# Mutations in a minibinder against a Steinernema SCP domain-containing protein

Target, an SCP domain-containing protein from Steinernema: MHSLVLFAGLFVVVSSQGTQCPTTGGLTPADRDALVDAHNKLRSSNARGLEQDGPDGGNAPTASNMYQLSYSCDLEAIAQSWAENCQFEHSPQESRNAGENIYATFPVQNSNSPALDAPTSWWSELAEKGVGQYSSDYTMTPDVFNAGTGHYTQMAWGATTEFGCGIAQCTEPDSMTFVVCNYRIQGNMMGDPIYQIGDPCSQDSDCTTYAGSTCNTTSSLCIQH

Starting binder: GEILVERIKLIKLGLRVDYSEAREMMKELIYIFKDILGVKSIEDVRITFNEYMQIFYVYQILK

All structures and effects on binding were predicted computationally, and none was measured.

## Round 1: I30L+I47V

In the starting binder, Ile30 in helix 1 rested against target Pro107, and Ile47 in strand 2 formed a backbone-to-backbone hydrogen bond with target Phe106. Predicted affinity for the I30L+I47V variant went up sharply, and both mutations were carried forward.

Leu30 touched both Phe106 and Pro107, while Val47 kept the backbone bond. The binder shifted, bringing its Met26 against target Phe88 and its Lys27 against Phe106. Its Tyr19 left target Phe106 and Asp174 and reached Glu89. Leucine may have seated the helix better, although neither mutation was tested alone.

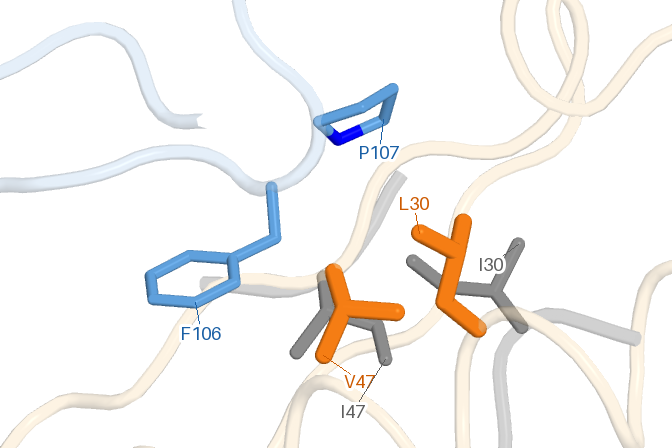
I30L and I47V beside target Phe106 and Pro107, with old side chains in gray, new ones in orange and target residues in blue. These views use one predicted model apiece and draw its polar contacts as dashes; the text follows the consensus of the predictions, so the two can differ.

## Round 2: Y19V+N50H

Binder Tyr19 in helix 1 lay against target Phe88 and Glu89, and Asn50 in strand 2 hydrogen-bonded to target Glu125. When Y19V+N50H was made, the binder was predicted to bind far worse than the best design so far, and the pair was dropped.

No reliable complex emerged. Valine is short and poorly suited to helices, and histidine may not reproduce the bond to Glu125, so either could have been responsible.

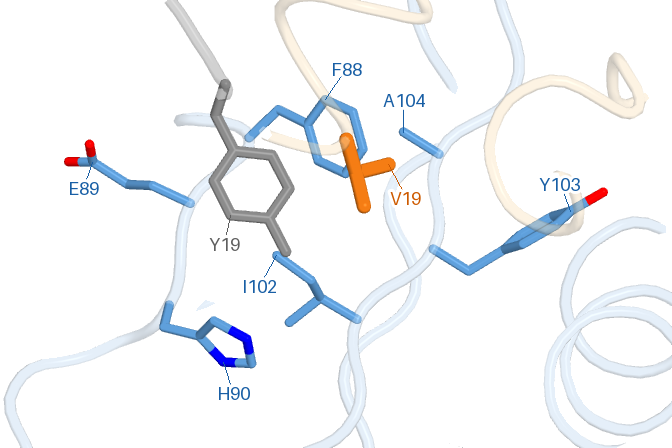
Y19V overlaid on the earlier pose, near target Phe88, Glu89 and His90.

## Round 3: Y19L+K40E

Binder Tyr19 still touched target Phe88 and Glu89, whereas Lys40, in a binder loop, had no stable partner on the target. With Y19L+K40E, predicted affinity rose, and this variant became the best design so far.

Leu19 kept both contacts, Glu40 remained unengaged, and binder Arg23 gained packing against target Phe106. A smaller, helix-favoring hydrophobic residue may fit better beside Phe88, although the charge reversal could also have contributed.

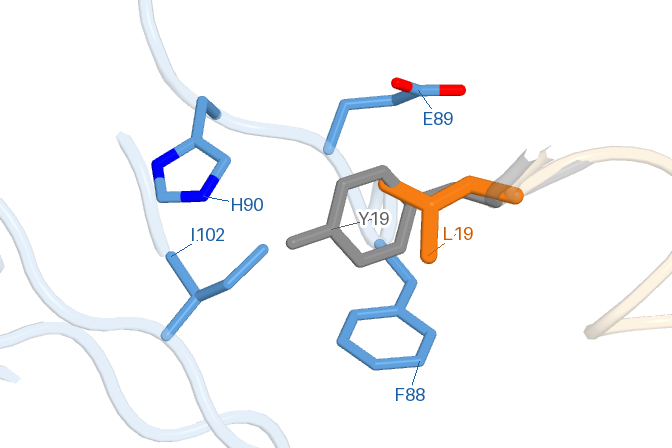
Y19L with target Phe88, Glu89, His90 and Ile102.

## Round 4: L30K+E51M

Binder Leu30 covered target Phe106 and Pro107. Glu51, in the loop after strand 2, hydrogen-bonded to target His90 and His151 and touched Ile102. Predicted affinity for the L30K+E51M variant went down steeply, and neither mutation was kept.

The binder could not be placed with confidence. Plausibly, lysine brought a charge onto a hydrophobic patch, while methionine could not replace a carboxylate accepting bonds from two histidines.

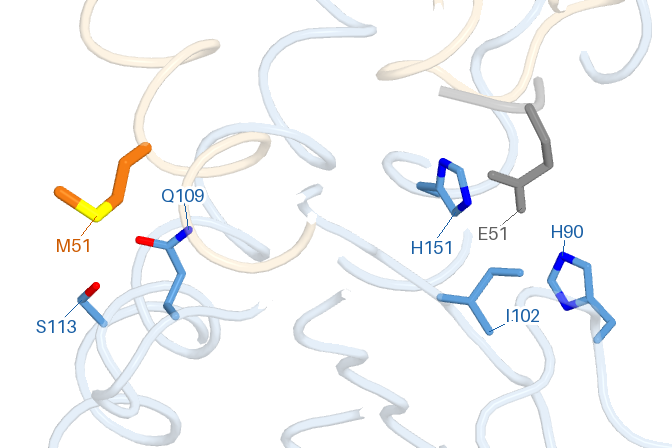
E51M overlaid on the earlier pose, near target His90, Ile102 and His151.

## Round 5: N50L+E51Y

Binder Asn50 bonded to target Glu125, and its neighbor Glu51 to target His90 and His151. With N50L+E51Y in place, the binder was expected to bind much more weakly, and the variant was set aside.

Its binding mode was uncertain. The leucine side chain cannot form hydrogen bonds, and tyrosine is bulky and neutral, so both polar attachments may have been disrupted.

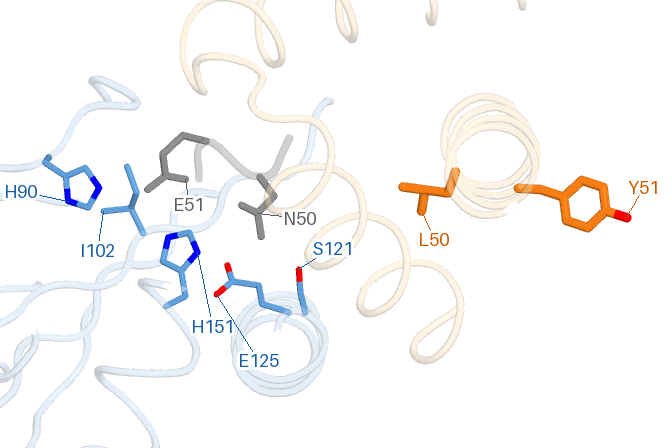
N50L and E51Y overlaid on the earlier pose, near target His90, Glu125 and His151.

## Round 6: R46S+V47Y

In binder strand 2, Arg46 packed against and hydrogen-bonded to target Gln109 and formed a salt bridge with Asp117. Binder Val47 made the backbone bond to target Phe106. With R46S+V47Y, computed affinity fell greatly, and the pair was discarded.

No dependable pose was obtained. Serine was probably too short to reach arginine's partners, and tyrosine may have crowded the pairing between binder and target strands.

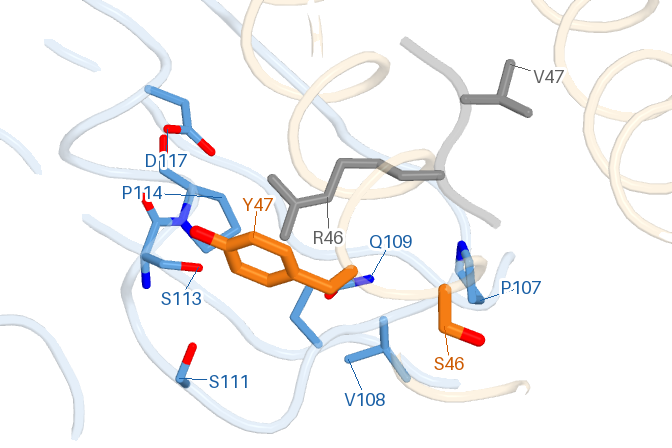
R46S and V47Y overlaid on the earlier pose, near target Pro107, Gln109 and Asp117.

## Round 7: R7K+I42V

Binder Arg7 in strand 1 formed a salt bridge with target Asp117, and binder loop residue Ile42 touched target Pro107. Predicted affinity for the R7K+I42V variant stayed about the same, so the best design so far was retained.

Lys7 preserved the salt bridge, while Val42 only grazed Pro107. The conserved charge and small loss of bulk were consistent with the neutral result.

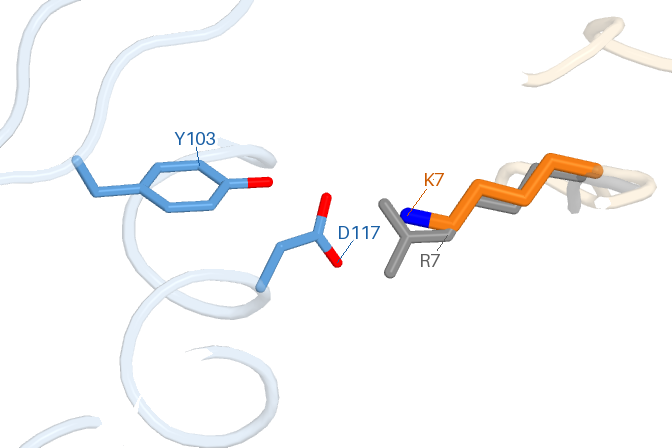
R7K with target Tyr103 and Asp117.

## Round 8: E43F+E51G

Binder loop residue Glu43 made marginal contact with target Pro107, while binder Glu51 linked target His90 and His151. When E43F+E51G was made, the binder was predicted to bind far worse, and both mutations were dropped.

The complex could not be modelled reliably. Glycine removed the histidine-binding side chain and may have loosened the loop, although harm from Phe43 could not be excluded.

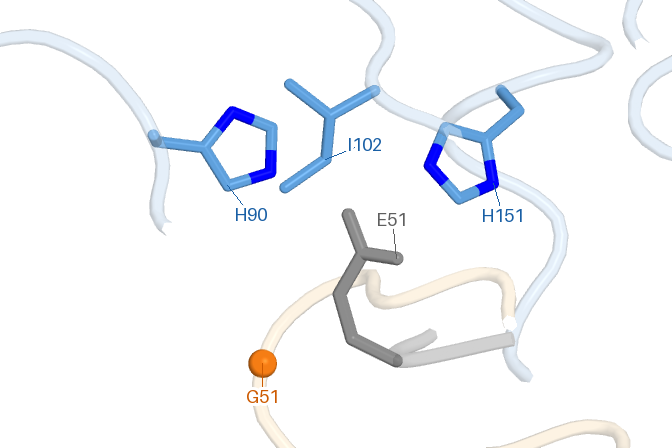
E51G overlaid on the earlier pose, near target His90, Ile102 and His151.

## Round 9: R46L+M53L

Binder Arg46 engaged target Gln109 and Asp117, and binder loop residue Met53 lay across target Glu125, Glu128, Lys129 and Gly148. With R46L+M53L, modelled affinity fell sharply, and the pair was not kept.

Leu46 touched target Thr105 and Gln109 but made neither the hydrogen bond nor the salt bridge. Leu53 lost contact with Glu128. The missing polar bonds, the shorter reach of leucine relative to methionine, or both may explain the loss.

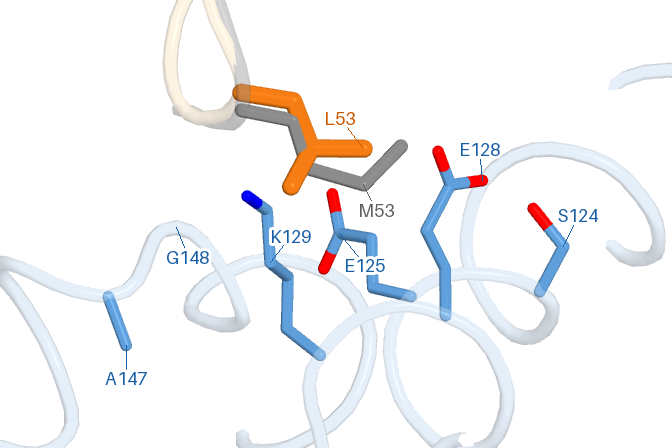
M53L with target Glu125, Glu128, Lys129 and Gly148.

## Round 10: R7I+E51K

Binder Arg7 paired with target Asp117, and binder Glu51 with target His90 and His151. Predicted affinity for the R7I+E51K variant went down by a wide margin, leaving the best design so far unchanged.

No trustworthy pose was found. Isoleucine cannot form a salt bridge, but the likelier problem was lysine, whose positively charged tip cannot accept hydrogen bonds from the histidines.

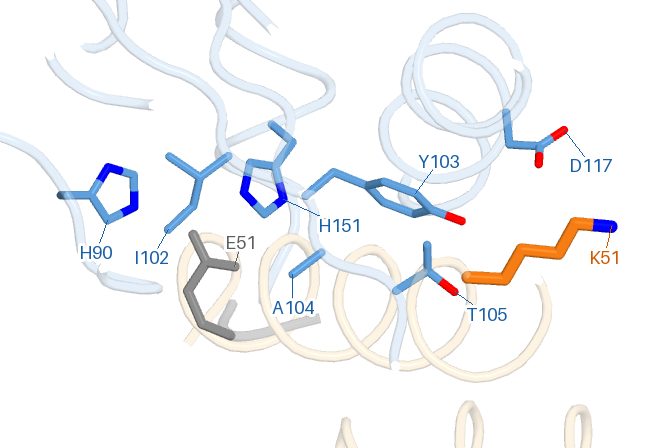
E51K overlaid on the earlier pose, near target His90, Ile102 and His151.

## Round 11: L19I+V47I

Binder Leu19 contacted target Phe88 and Glu89, and binder Val47 bonded to the backbone of target Phe106. When L19I+V47I was made, the binder was predicted to bind about equally well, and the variant was not adopted.

Both isoleucines kept those contacts. Binder Arg23 and Lys27 lost packing against Phe106, as did Met26 against Phe88, while Arg23 and Glu51 gained packing against target Gln87 and His90, respectively. These changes may have offset one another. The tolerance of Ile47 hinted that I30L mattered more in round 1.

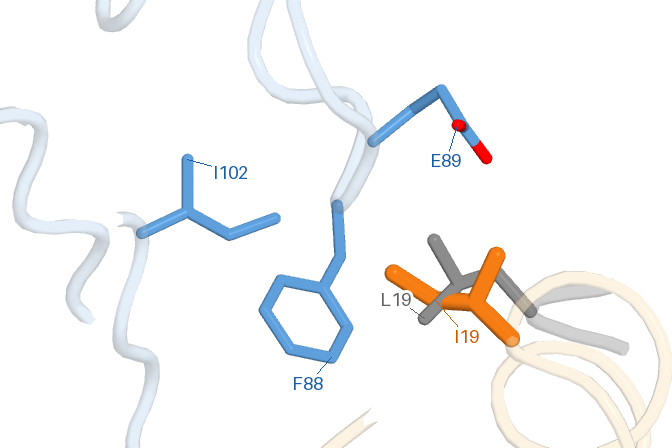
L19I with target Phe88, Glu89 and Ile102.

## Round 12: T48I+F49L

In binder strand 2, Thr48 sat against target Tyr103 and Thr105, and Phe49 against target Phe88. With T48I+F49L, predicted affinity fell steeply, and the pair was rejected.

The binder's placement was uncertain. Isoleucine may have been too bulky against the target strand, or leucine a poor substitute for ring-to-ring packing.

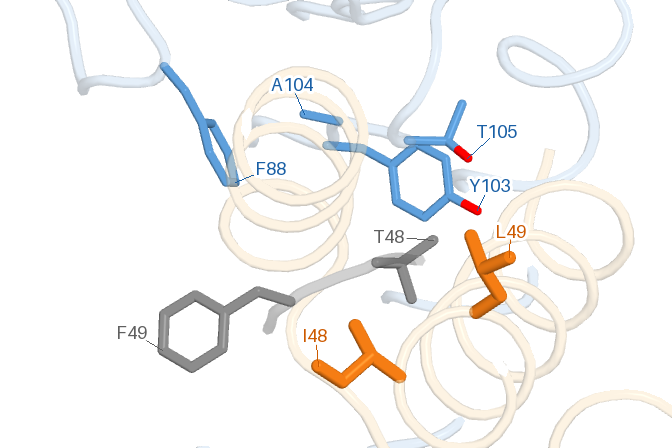
T48I and F49L overlaid on the earlier pose, near target Phe88, Tyr103 and Thr105.

## Round 13: E6K+R7K

In binder strand 1, Glu6 had no persistent target contact, and Arg7 paired with target Asp117. Predicted affinity for the E6K+R7K variant stayed essentially the same, and neither mutation was carried forward.

Neither lysine engaged the target steadily, and binder Glu24 came near the like-charged target Asp174. The salt bridge from position 7 to Asp117 therefore appeared dispensable.

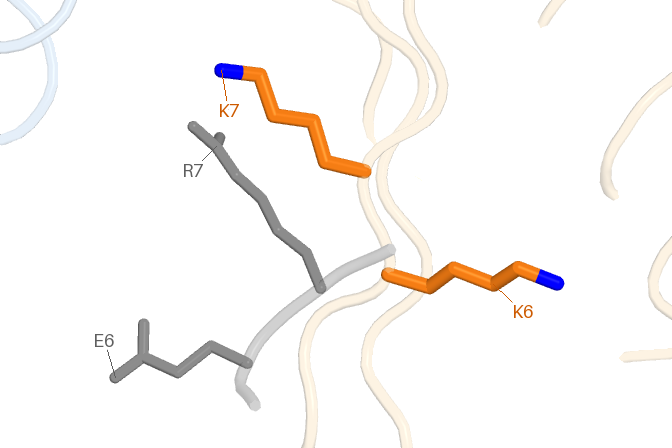
E6K and R7K, with the old binder overlaid on the new pose and no target residue near enough to draw.

## Round 14: L30I+F49Y

Binder Leu30 touched target Phe106 and Pro107, and binder Phe49 touched target Phe88. Once L30I+F49Y was made, the binder was expected to bind worse, and the pair was dropped.

Both new residues kept the same partners, and binder Glu24 again approached target Asp174, as it had without penalty in round 13. The contacts thus did not explain the decline. Isoleucine's branching or tyrosine's hydroxyl may have fitted less well.

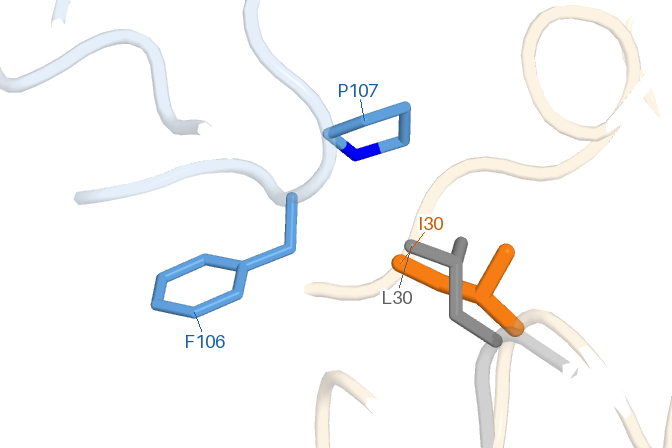
L30I with target Phe106 and Pro107.

## Round 15: R46W+E51Y

Binder Arg46 bonded to target Gln109 and Asp117, and binder Glu51 to target His90 and His151. With R46W+E51Y, computed affinity fell greatly, and the variant was discarded.

No convincing complex was obtained. Large, neutral rings probably could not replace charged side chains at these polar sites, although the two effects were not separated.

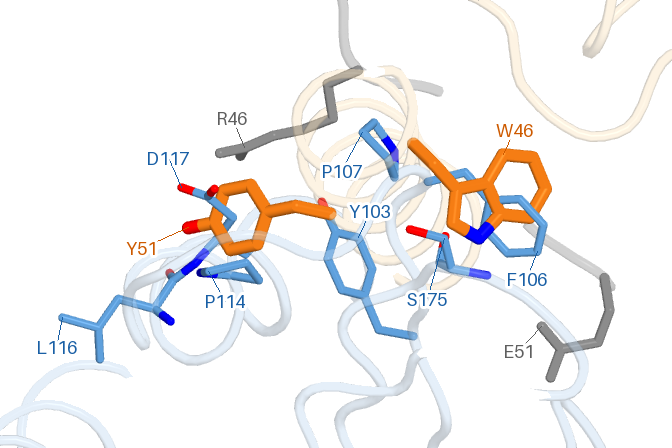
R46W and E51Y overlaid on the earlier pose, with target Tyr103, Phe106 and Asp117.

## Round 16: K9D+L19M

Binder Lys9 in strand 1 had no stable target partner, and Leu19 in helix 1 lay against target Phe88 and Glu89. Predicted affinity for the K9D+L19M variant went up, making it the best design so far.

Asp9 formed a salt bridge with target Lys129, and Met19 kept leucine's contacts. Binder Arg7 switched from target Asp117 to Glu128, which lost its bridge to binder Lys12. Binder Arg23 gained a hydrogen bond to the Phe88 backbone, and binder Arg46 exchanged its hydrogen bond to target Gln109 for one to Tyr103. Better charge matching was a plausible cause, but methionine's flexibility may also have helped.

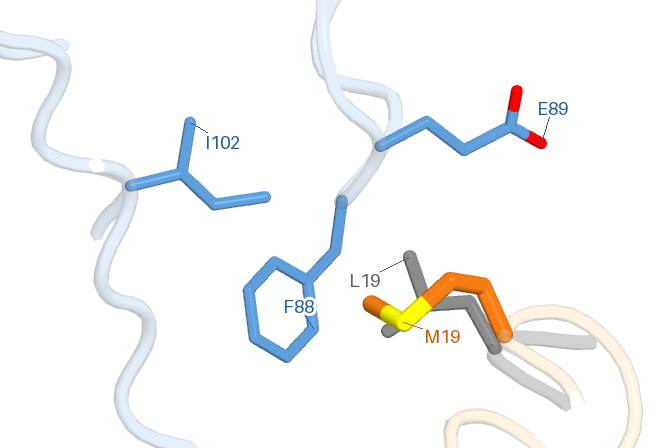
L19M with target Phe88, Glu89 and Ile102.

## Round 17: R23P+L30G

In binder helix 1, Arg23 bonded to the backbone of target Phe88, touched Phe88 and Phe106, and formed a salt bridge with Asp174. Binder Leu30 covered target Phe106 and Pro107. When R23P+L30G was made, the binder was predicted to bind far worse, and neither mutation was kept.

No reliable pose remained. Proline and glycine both tend to destabilize helices, which probably compounded the loss of two interface side chains.

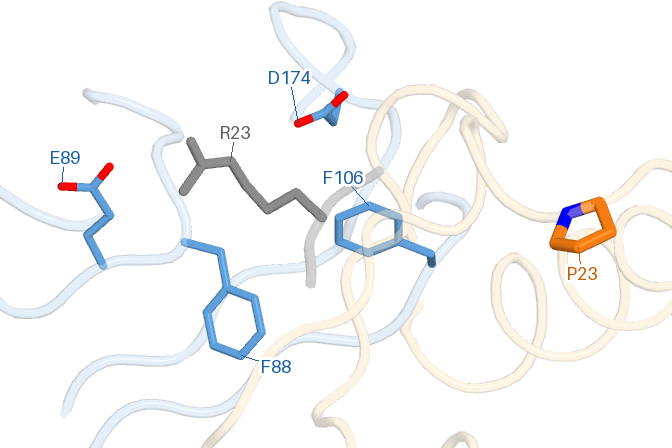
R23P overlaid on the earlier pose, near target Phe88, Phe106 and Asp174.

## K9D+Y19M+I30L+K40E+I47V

The best design overall came from round 16 and was predicted, with a confidently modelled interface, to bind far better than the starting binder.

Final sequence: GEILVERIDLIKLGLRVDMSEAREMMKELLYIFKDILGVESIEDVRVTFNEYMQIFYVYQILK

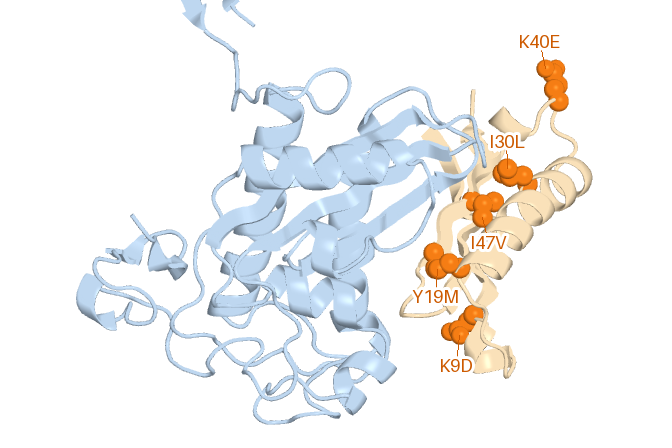
The final complex, with the target in pale blue, the binder in pale orange and side chains differing from the start as orange spheres.

The predictions favored a binder that paired strand 2 with the target backbone at Phe106, using valine or isoleucine at position 47, and covered target Phe88, Phe106 and Pro107 with helix 1. The preferred helix carried methionine or another medium-sized hydrophobic residue at 19, together with Arg23, Met26 and Leu30. Binder Thr48, Phe49, Tyr52 and Met53 extended the packing, although Met26 and Tyr52 were never varied.

Among polar contacts, the predictions favored binder Glu51 at target His90 and His151, binder Asn50 at target Glu125, arginine at binder position 46, and possibly an acidic residue at 9 facing target Lys129. They disfavored variants that replaced Arg46 or Glu51, put a charge at position 30, or introduced helix-breaking residues into helix 1. Because every round combined two mutations, these preferences for individual positions remain inferences.